The target is a ProQ/FinO domain-containing protein from Enterobacteriaceae. Its site combines helices, short strands and loops, and the binder is an antibody Fv.

Target sequence: MEKVKSLFPHLRAESGGFLPLKIGITNDFAAFLTEHPETELTLDEWSCAISCITTRQVYLLRTAVAGIPRYGLDGLPAGQVSECDAQNARRWLAVREKQKLKMKTMQEQTASTEKIER

Starting design: VH: QVQLQESGPGLVAPSQSLSITCTVSGFSLSYYGVNWVRQPPGKGLEWLGMIWLTGKTVYNSALKSRLSISKDNSKSQVFLKMNSLHTDDTARYYCARLYDLKFDYWGQGTTLTVSS VL: DIVLTQSPASLSASVGETVTITCRASGNIIKALAWYQQKQGKSPQLLVYYASFLADGVPSRFSGSGSGTQYSLKINSLQPEDFGSYYCQHIYKYPFTFGGGTKLEIK

A model of the two together, with the target as the first chain:
Amino acid sequence: MEKVKSLFPHLRAESGGFLPLKIGITNDFAAFLTEHPETELTLDEWSCAISCITTRQVYLLRTAVAGIPRYGLDGLPAGQVSECDAQNARRWLAVREKQKLKMKTMQEQTASTEKIER
Amino acid sequence: QVQLQESGPGLVAPSQSLSITCTVSGFSLSYYGVNWVRQPPGKGLEWLGMIWLTGKTVYNSALKSRLSISKDNSKSQVFLKMNSLHTDDTARYYCARLYDLKFDYWGQGTTLTVSS
Amino acid sequence: DIVLTQSPASLSASVGETVTITCRASGNIIKALAWYQQKQGKSPQLLVYYASFLADGVPSRFSGSGSGTQYSLKINSLQPEDFGSYYCQHIYKYPFTFGGGTKLEIK
Repeated sequence: MEKVKSLFPHLRAESGGFLPLKIGITNDFAAFLTEHPETELTLDEWSCAISCITTRQVYLLRTAVAGIPRYGLDGLPAGQVSECDAQNARRWLAVREKQKLKMKTMQEQTASTEKIER
Repeated sequence: QVQLQESGPGLVAPSQSLSITCTVSGFSLSYYGVNWVRQPPGKGLEWLGMIWLTGKTVYNSALKSRLSISKDNSKSQVFLKMNSLHTDDTARYYCARLYDLKFDYWGQGTTLTVSS
Repeated sequence: DIVLTQSPASLSASVGETVTITCRASGNIIKALAWYQQKQGKSPQLLVYYASFLADGVPSRFSGSGSGTQYSLKINSLQPEDFGSYYCQHIYKYPFTFGGGTKLEIK
């Protein structure tokens, strides 16, 4: 993930985290590697980082509303969040809330309630 | 510098139509969505709807049958049209930019009075 | 539709006091909540977004907190310029509703 931040800082929001990404951006990165063989980020590392980015709560929130712009590797708008993708993001947010509640319930035997979520 | 400015007719008779223009500067309507919000005298804020960079519109369902939002990217203008006006539509009308889950810039607002 | 309920509807306080305004959502909005200040005769101005991040230029005496369905705005050491109305808003899903507002008056 840090390598993606370094190579493509313009894909980050001012408030932190990543802006919604273009559908098919991994194919664009594969083409980027062909033209920039010196790049110290492999396609496998990219795919792993993208999986982490796109499952984070702040990213899911950014994609939960249909019509929000998506951004390509160049930082320019390249499509938008579809209604289907927005509904899917909201479903995953609900799943994460369930998981968080389960973890909190399992920890009720301790006084670990002072931790503040991001 | 980001700015939004509303302009409208001020006074309109019931059953007629309203057209309010939001003129923007310092950002492109090709990259940002714009929202419409109204505030009746002495009351709270009511979200009316919005238009995205793509031209996609979304409306408050309570008003959907009477509202139309459109834009002209080349003129940096967003338009709010409302039909079949009632005295209850008397309010101050604002446009606001949506960016990263917040309305970060608002216009000054323009007052509409619906009166016979 | 997600309904935001603000309390109190009005509040009187003196300069130098600390006040807290609450916003309760009818469904989980996952911190997709903003707070706005509106001075009489003016347009709303953004104070807080993502429940707890201060907008640029907002004094540090303002702070937001909360998660799930319960959110609050705290104003430490009130200043004369802090009196006015405060609104919460969610941007979780359409429609992007506002709370009913809280009027903060000088005591």

Numbering is sequential along each chain. The target offers hydrophobic residues such as L61, V65, P69 and L93 among polar and charged ones such as S15, R62, Q80 and E97. All structures and binding effects here are predicted by computation, and none is measured in a laboratory.

What happens when heavy-chain Y31Q/L101P joins light-chain K31R? Heavy-chain Y31 rests on target P77 and heavy-chain L101 on target L61, while the lysine has no steady partner. The candidate ranks far worse than the start and is dropped. It has no reliable bound position; lost hydrophobic packing may contribute, but no edit is isolated.

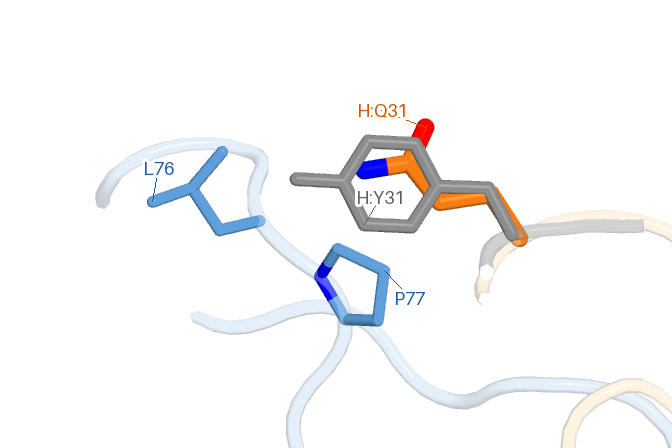
Heavy-chain Y31Q is overlaid on the earlier pose near target L76 and P77, with the old side chain gray, the new one orange and target residues blue. Dashes in these pictures mark polar contacts in a single prediction; a bond that most other predictions lack is treated as absent in the text.

How does heavy-chain D100W fare? This CDR-H3 aspartate forms a hydrogen bond with target S15 and a salt bridge with target R62. Predicted affinity falls sharply, and no dependable complex emerges. Tryptophan cannot offset the arginine's positive charge, which probably matters.

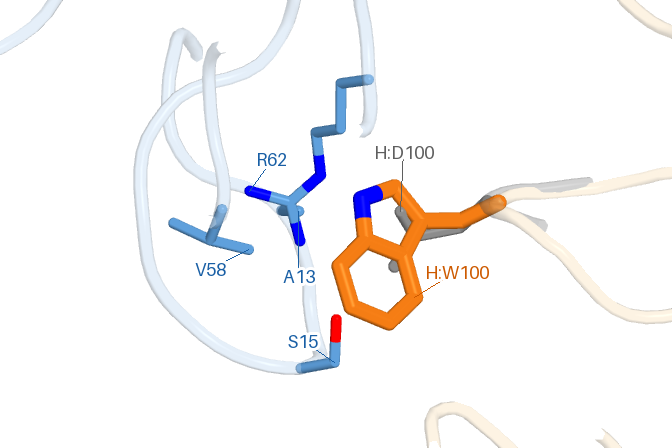
Heavy-chain D100W is overlaid on the earlier pose near target S15, V58 and R62.

What about heavy-chain D100Y, which offers those same partners a hydroxyl-bearing ring? It ranks far lower than the start, with its placement uncertain. The ability to hydrogen-bond apparently does not replace the negative charge.

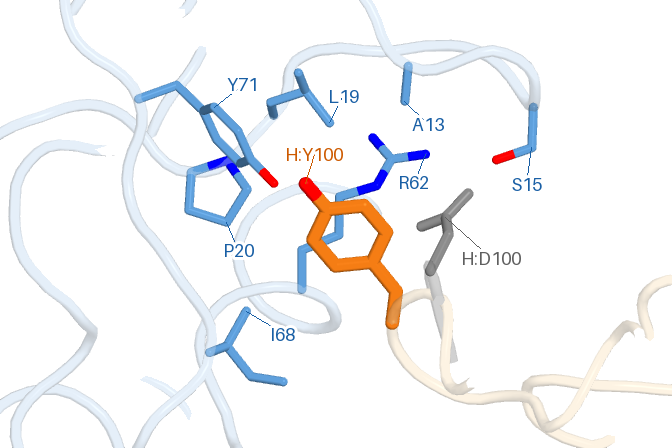
Heavy-chain D100Y is shown with target S15, L19, R62 and Y71.

What follows from heavy-chain Y31S/L53P with light-chain Y94V/F96Y? The original heavy-chain pair covers target P69 and P77. Both light-chain rings touch target V65, and the tyrosine hydrogen-bonds to the backbone of target A66. The combination is predicted to be very harmful. No trustworthy complex remains to show which contacts fail.

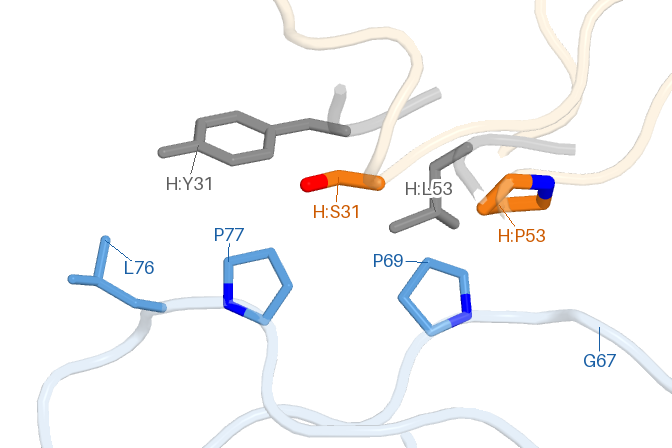
Heavy-chain Y31S/L53P appears beside target P69, L76 and P77.

How does a small hydrophobic residue, through heavy-chain D100V, compare with the aspartate that engages target S15 and R62? It ranks far worse, without a settled binding position. Small and large neutral replacements both fail, suggesting that the lost carboxylate matters more than size.

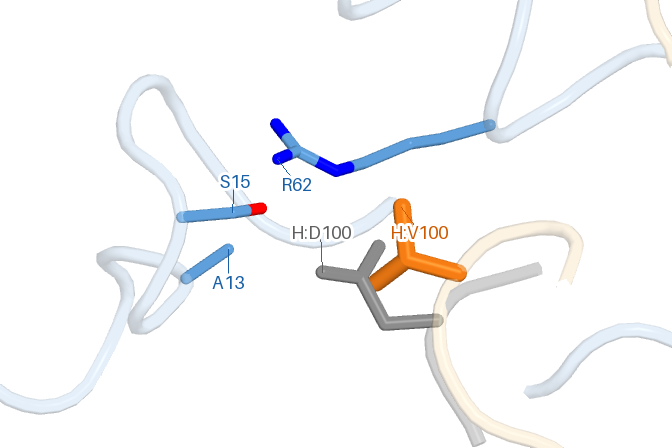
Heavy-chain D100V is drawn with target A13, S15 and R62.

What does light-chain F96Y do alone, adding a hydroxyl to a CDR-L3 ring that lies against target V65? Predicted affinity falls steeply. The resulting geometry is uncertain, but the hydroxyl may be crowded or buried without a partner.

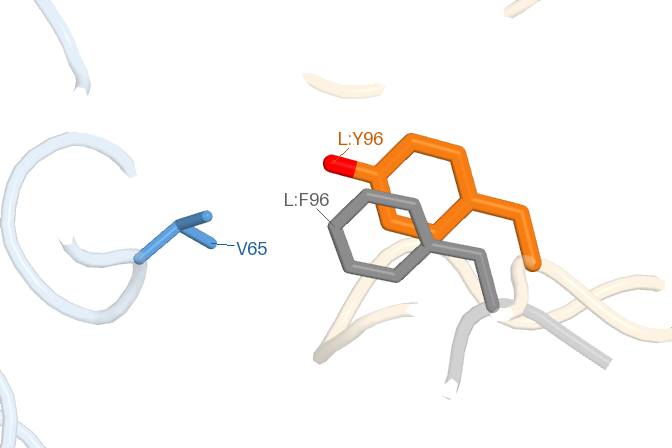
Light-chain F96Y is shown next to target V65.

Where does heavy-chain Y31E/L53P with light-chain F53V/Y94G rank? The original heavy-chain residues meet target P69 and P77, the phenylalanine grazes target S15, and the light-chain tyrosine engages target V65 and A66. It ranks far lower, so the start remains the current lead. No convincing complex forms; proline and glycine might disturb the loops, though their effects cannot be separated from the rest.

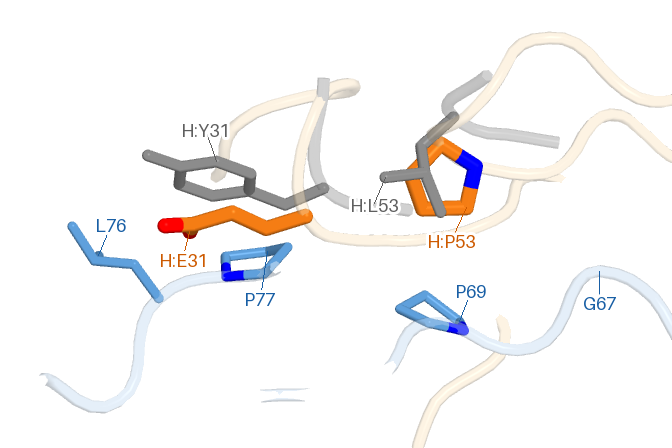
Heavy-chain Y31E/L53P appears with target G67, P69 and P77.

What comes of light-chain I30Y, where the CDR-L1 isoleucine touches target Q57 and L93? The modelled interface improves, and this becomes the current lead. Tyrosine lies against target L93 and E97, perhaps because its broad ring covers that helix better. Elsewhere, light-chain Y92 gains contact with target A64, while light-chain Y50 loses its hydrogen bond to target R62.

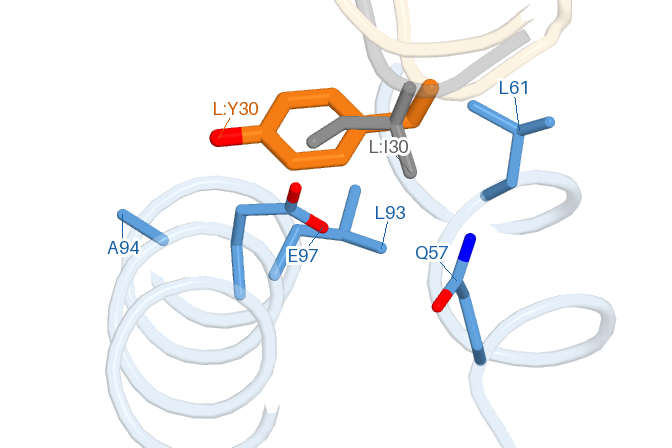
Light-chain I30Y is shown with target Q57, L93 and E97.

How does the current lead respond to heavy-chain T54S with light-chain Y92F/K93S? The threonine touches and hydrogen-bonds to target Q80, the tyrosine meets target L61, A64 and R90, and the lysine also lies against R90. Predicted affinity rises, and all three edits are kept. Heavy-chain S54 retains the hydrogen bond, light-chain F92 contacts target L61 and R90, and light-chain S93 grazes target V65. Removing a positive charge beside an arginine may help, though that edit is not tested alone.

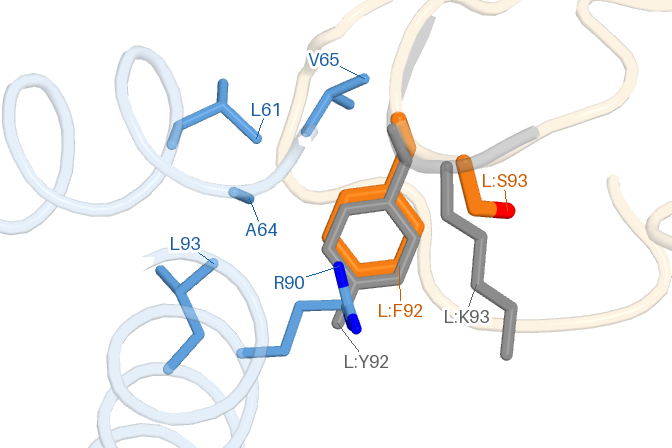
Light-chain Y92F/K93S is drawn with target L61, A64, V65 and R90.

What if heavy-chain W52S removes the CDR-H2 ring spanning target G67, I68 and P69? The edit is predicted to be harmless but brings no clear gain, and is not adopted. Serine touches target G67 and hydrogen-bonds to target Q80, which heavy-chain L53 now also contacts. These interactions plausibly offset the lost packing.

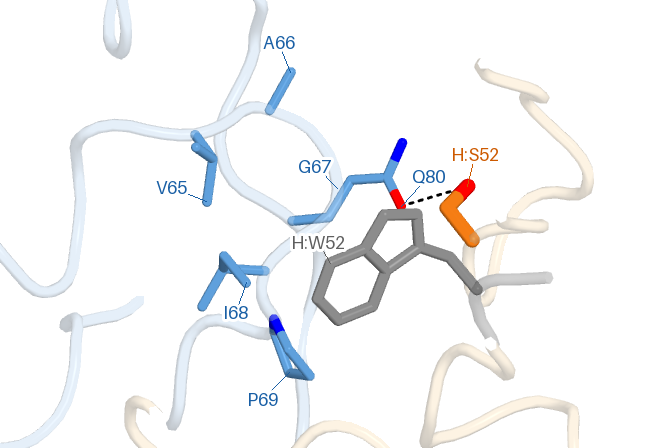
Heavy-chain W52S appears beside target G67, I68, P69 and Q80.

How does light-chain Y30R fare in place of the ring lying on target L93 and E97? It ranks far worse than the current lead and cannot be placed reliably. Despite the nearby glutamate, this position seems to prefer hydrophobic surface to a flexible, charged side chain.

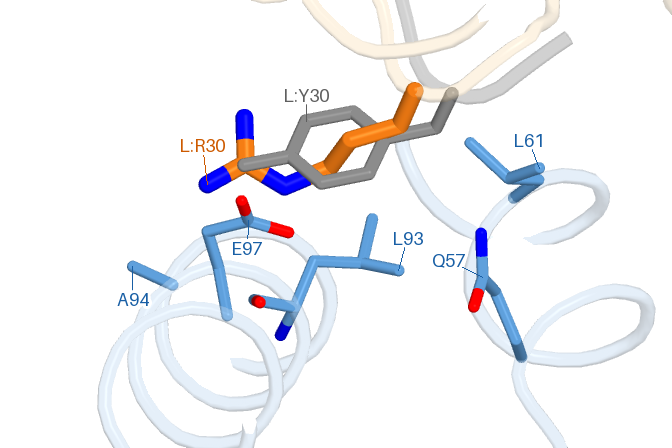
Light-chain Y30R is shown with target Q57, L93 and E97.

Does heavy-chain Y99H matter, when this CDR-H3 tyrosine only brushes target L19 and Y71? The candidate ranks higher and becomes the current lead. Histidine merely grazes target Y71, so the contacts do not explain the gain.

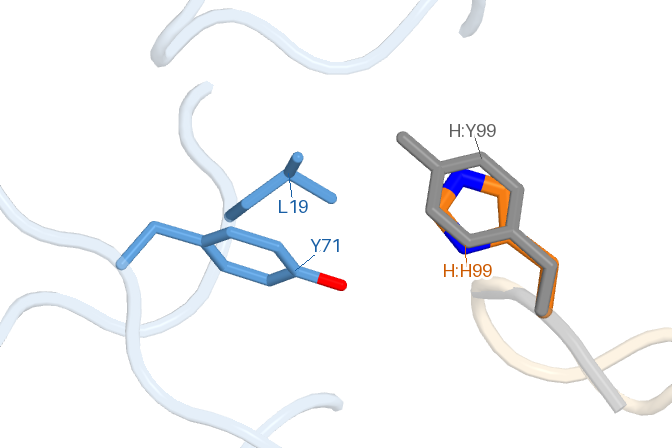
Heavy-chain Y99H is drawn with target L19 and Y71.

What results from heavy-chain W52S with light-chain F53T/I91A/S93G? The tryptophan covers target G67 through P69, the phenylalanine rests on target S15, and the other two skim target V65. The modelled interface deteriorates, and the edits are dropped. Heavy-chain S52 hydrogen-bonds to target Q80, and light-chain T53 still meets target S15. Despite some added packing elsewhere, heavy-chain L53 loses target P77 and light-chain Y94 loses its bond to target A66, possibly because the trimmed loops shift.

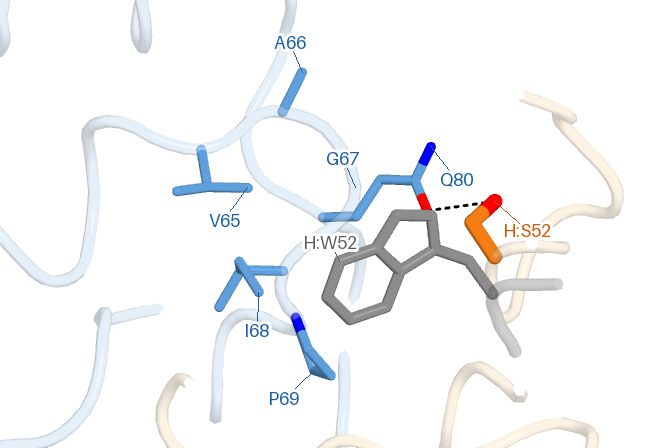
Heavy-chain W52S is shown near target G67, P69 and Q80.

And what of heavy-chain G33P/W52S with light-chain A32G/Y94I? The glycine has no steady partner, the tryptophan covers target G67 through P69, the alanine meets target L61, and the tyrosine engages target V65 and A66. This candidate ranks better and becomes the current lead. Heavy-chain P33 now rests on target P69, while heavy-chain S52 touches target G67 and hydrogen-bonds to Q80. Light-chain G32 only brushes target L61, and light-chain I94 keeps contact with target V65.

The backbone of heavy-chain S54 also gains a hydrogen bond to target Q80, and heavy-chain L98 and L101 reach target I68 and R62, respectively. Proline may restore packing that the tryptophan supplied, but the credit belongs to the whole set.

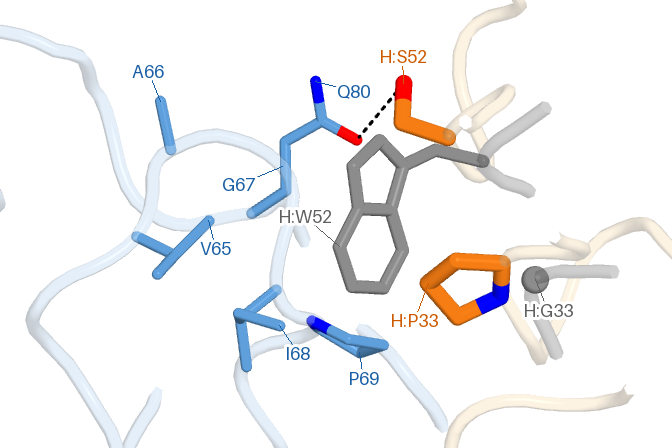
Heavy-chain G33P/W52S appears with target G67, I68, P69 and Q80.

What does light-chain Y49L change at a framework position touching target S15? Predicted affinity holds about level, and the current lead keeps its tyrosine. Leucine makes the same contact, suggesting that the ring is dispensable.

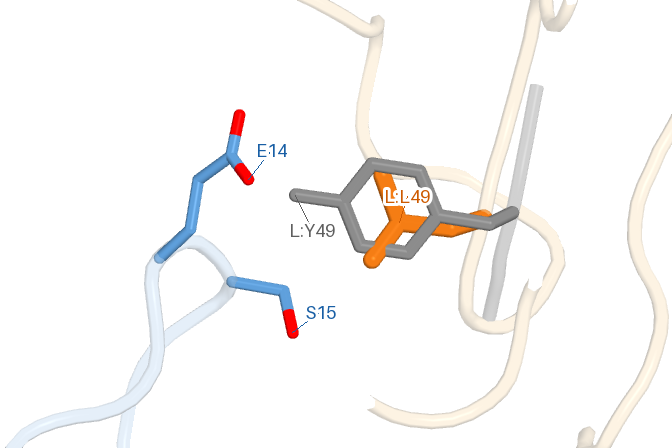
Light-chain Y49L is drawn beside target E14 and S15.

How does heavy-chain L98F/D100A/L101S with light-chain F92Y compare? In order, the original heavy-chain residues contact target I68, then L19 and R62, then L61 and R62. The light-chain phenylalanine meets target L61, A64, R90 and L93. The candidate ranks far lower, with no dependable binding arrangement. Losing the salt bridge is a likely contributor, given the single edits at heavy-chain D100.

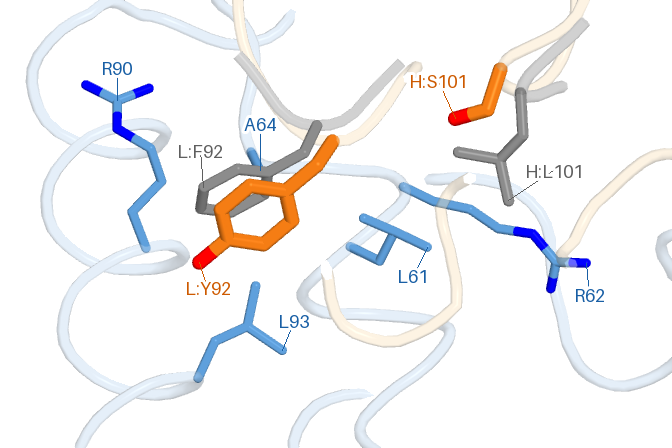
Light-chain F92Y and heavy-chain L101S are overlaid on the earlier pose near target L61, R62 and R90.

What is the effect of heavy-chain L101I with light-chain Y30W/G32A? The leucine touches target L61 and R62, the tyrosine covers target L93 and E97, and the glycine skims target L61. Predicted affinity falls, and the edits are set aside. Those contacts persist, the tryptophan adds target Q57, and the alanine sits more firmly on target L61, so the contacts leave the decline unexplained.

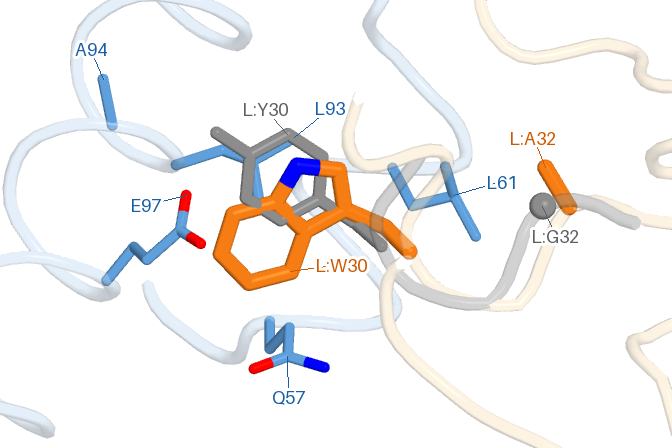
Light-chain Y30W/G32A is shown with target Q57, L61, L93 and E97.

The best design carries heavy-chain G33P/W52S/T54S/Y99H and light-chain I30Y/A32G/Y92F/K93S/Y94I. It ranks far higher than the start, and its interface is modelled with confidence.

Final design: VH: QVQLQESGPGLVAPSQSLSITCTVSGFSLSYYPVNWVRQPPGKGLEWLGMISLSGKTVYNSALKSRLSISKDNSKSQVFLKMNSLHTDDTARYYCARLHDLKFDYWGQGTTLTVSS VL: DIVLTQSPASLSASVGETVTITCRASGNIYKGLAWYQQKQGKSPQLLVYYASFLADGVPSRFSGSGSGTQYSLKINSLQPEDFGSYYCQHIFSIPFTFGGGTKLEIK

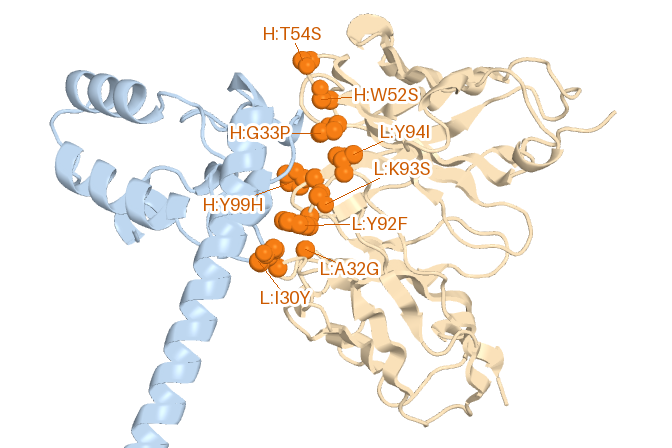
The whole final complex shows the target in pale blue, the binder in pale orange and side chains that differ from the start as orange spheres.

Against this target, the predictions favor an aspartate at heavy-chain 100 paired with target R62, supported by hydrophobic packing. Heavy-chain L101 and light-chain Y50 and F92 gather around target L61, light-chain I94 and F96 cover target V65, and light-chain Y30 lies on target L93 and E97. Along the strands, they favor nonpolar heavy-chain P33, L53 and L98 against target I68 and P69, with small hydrogen-bonding residues at heavy-chain 52 and 54 facing target Q80. Histidine is preferred to tyrosine at heavy-chain 99, and light-chain 49 tolerates leucine.

The predictions argue against neutral replacements for heavy-chain D100, arginine at light-chain 30 and tyrosine at light-chain 96. Proline at heavy-chain 53 or 101 is also suspect, though it appears only alongside other edits.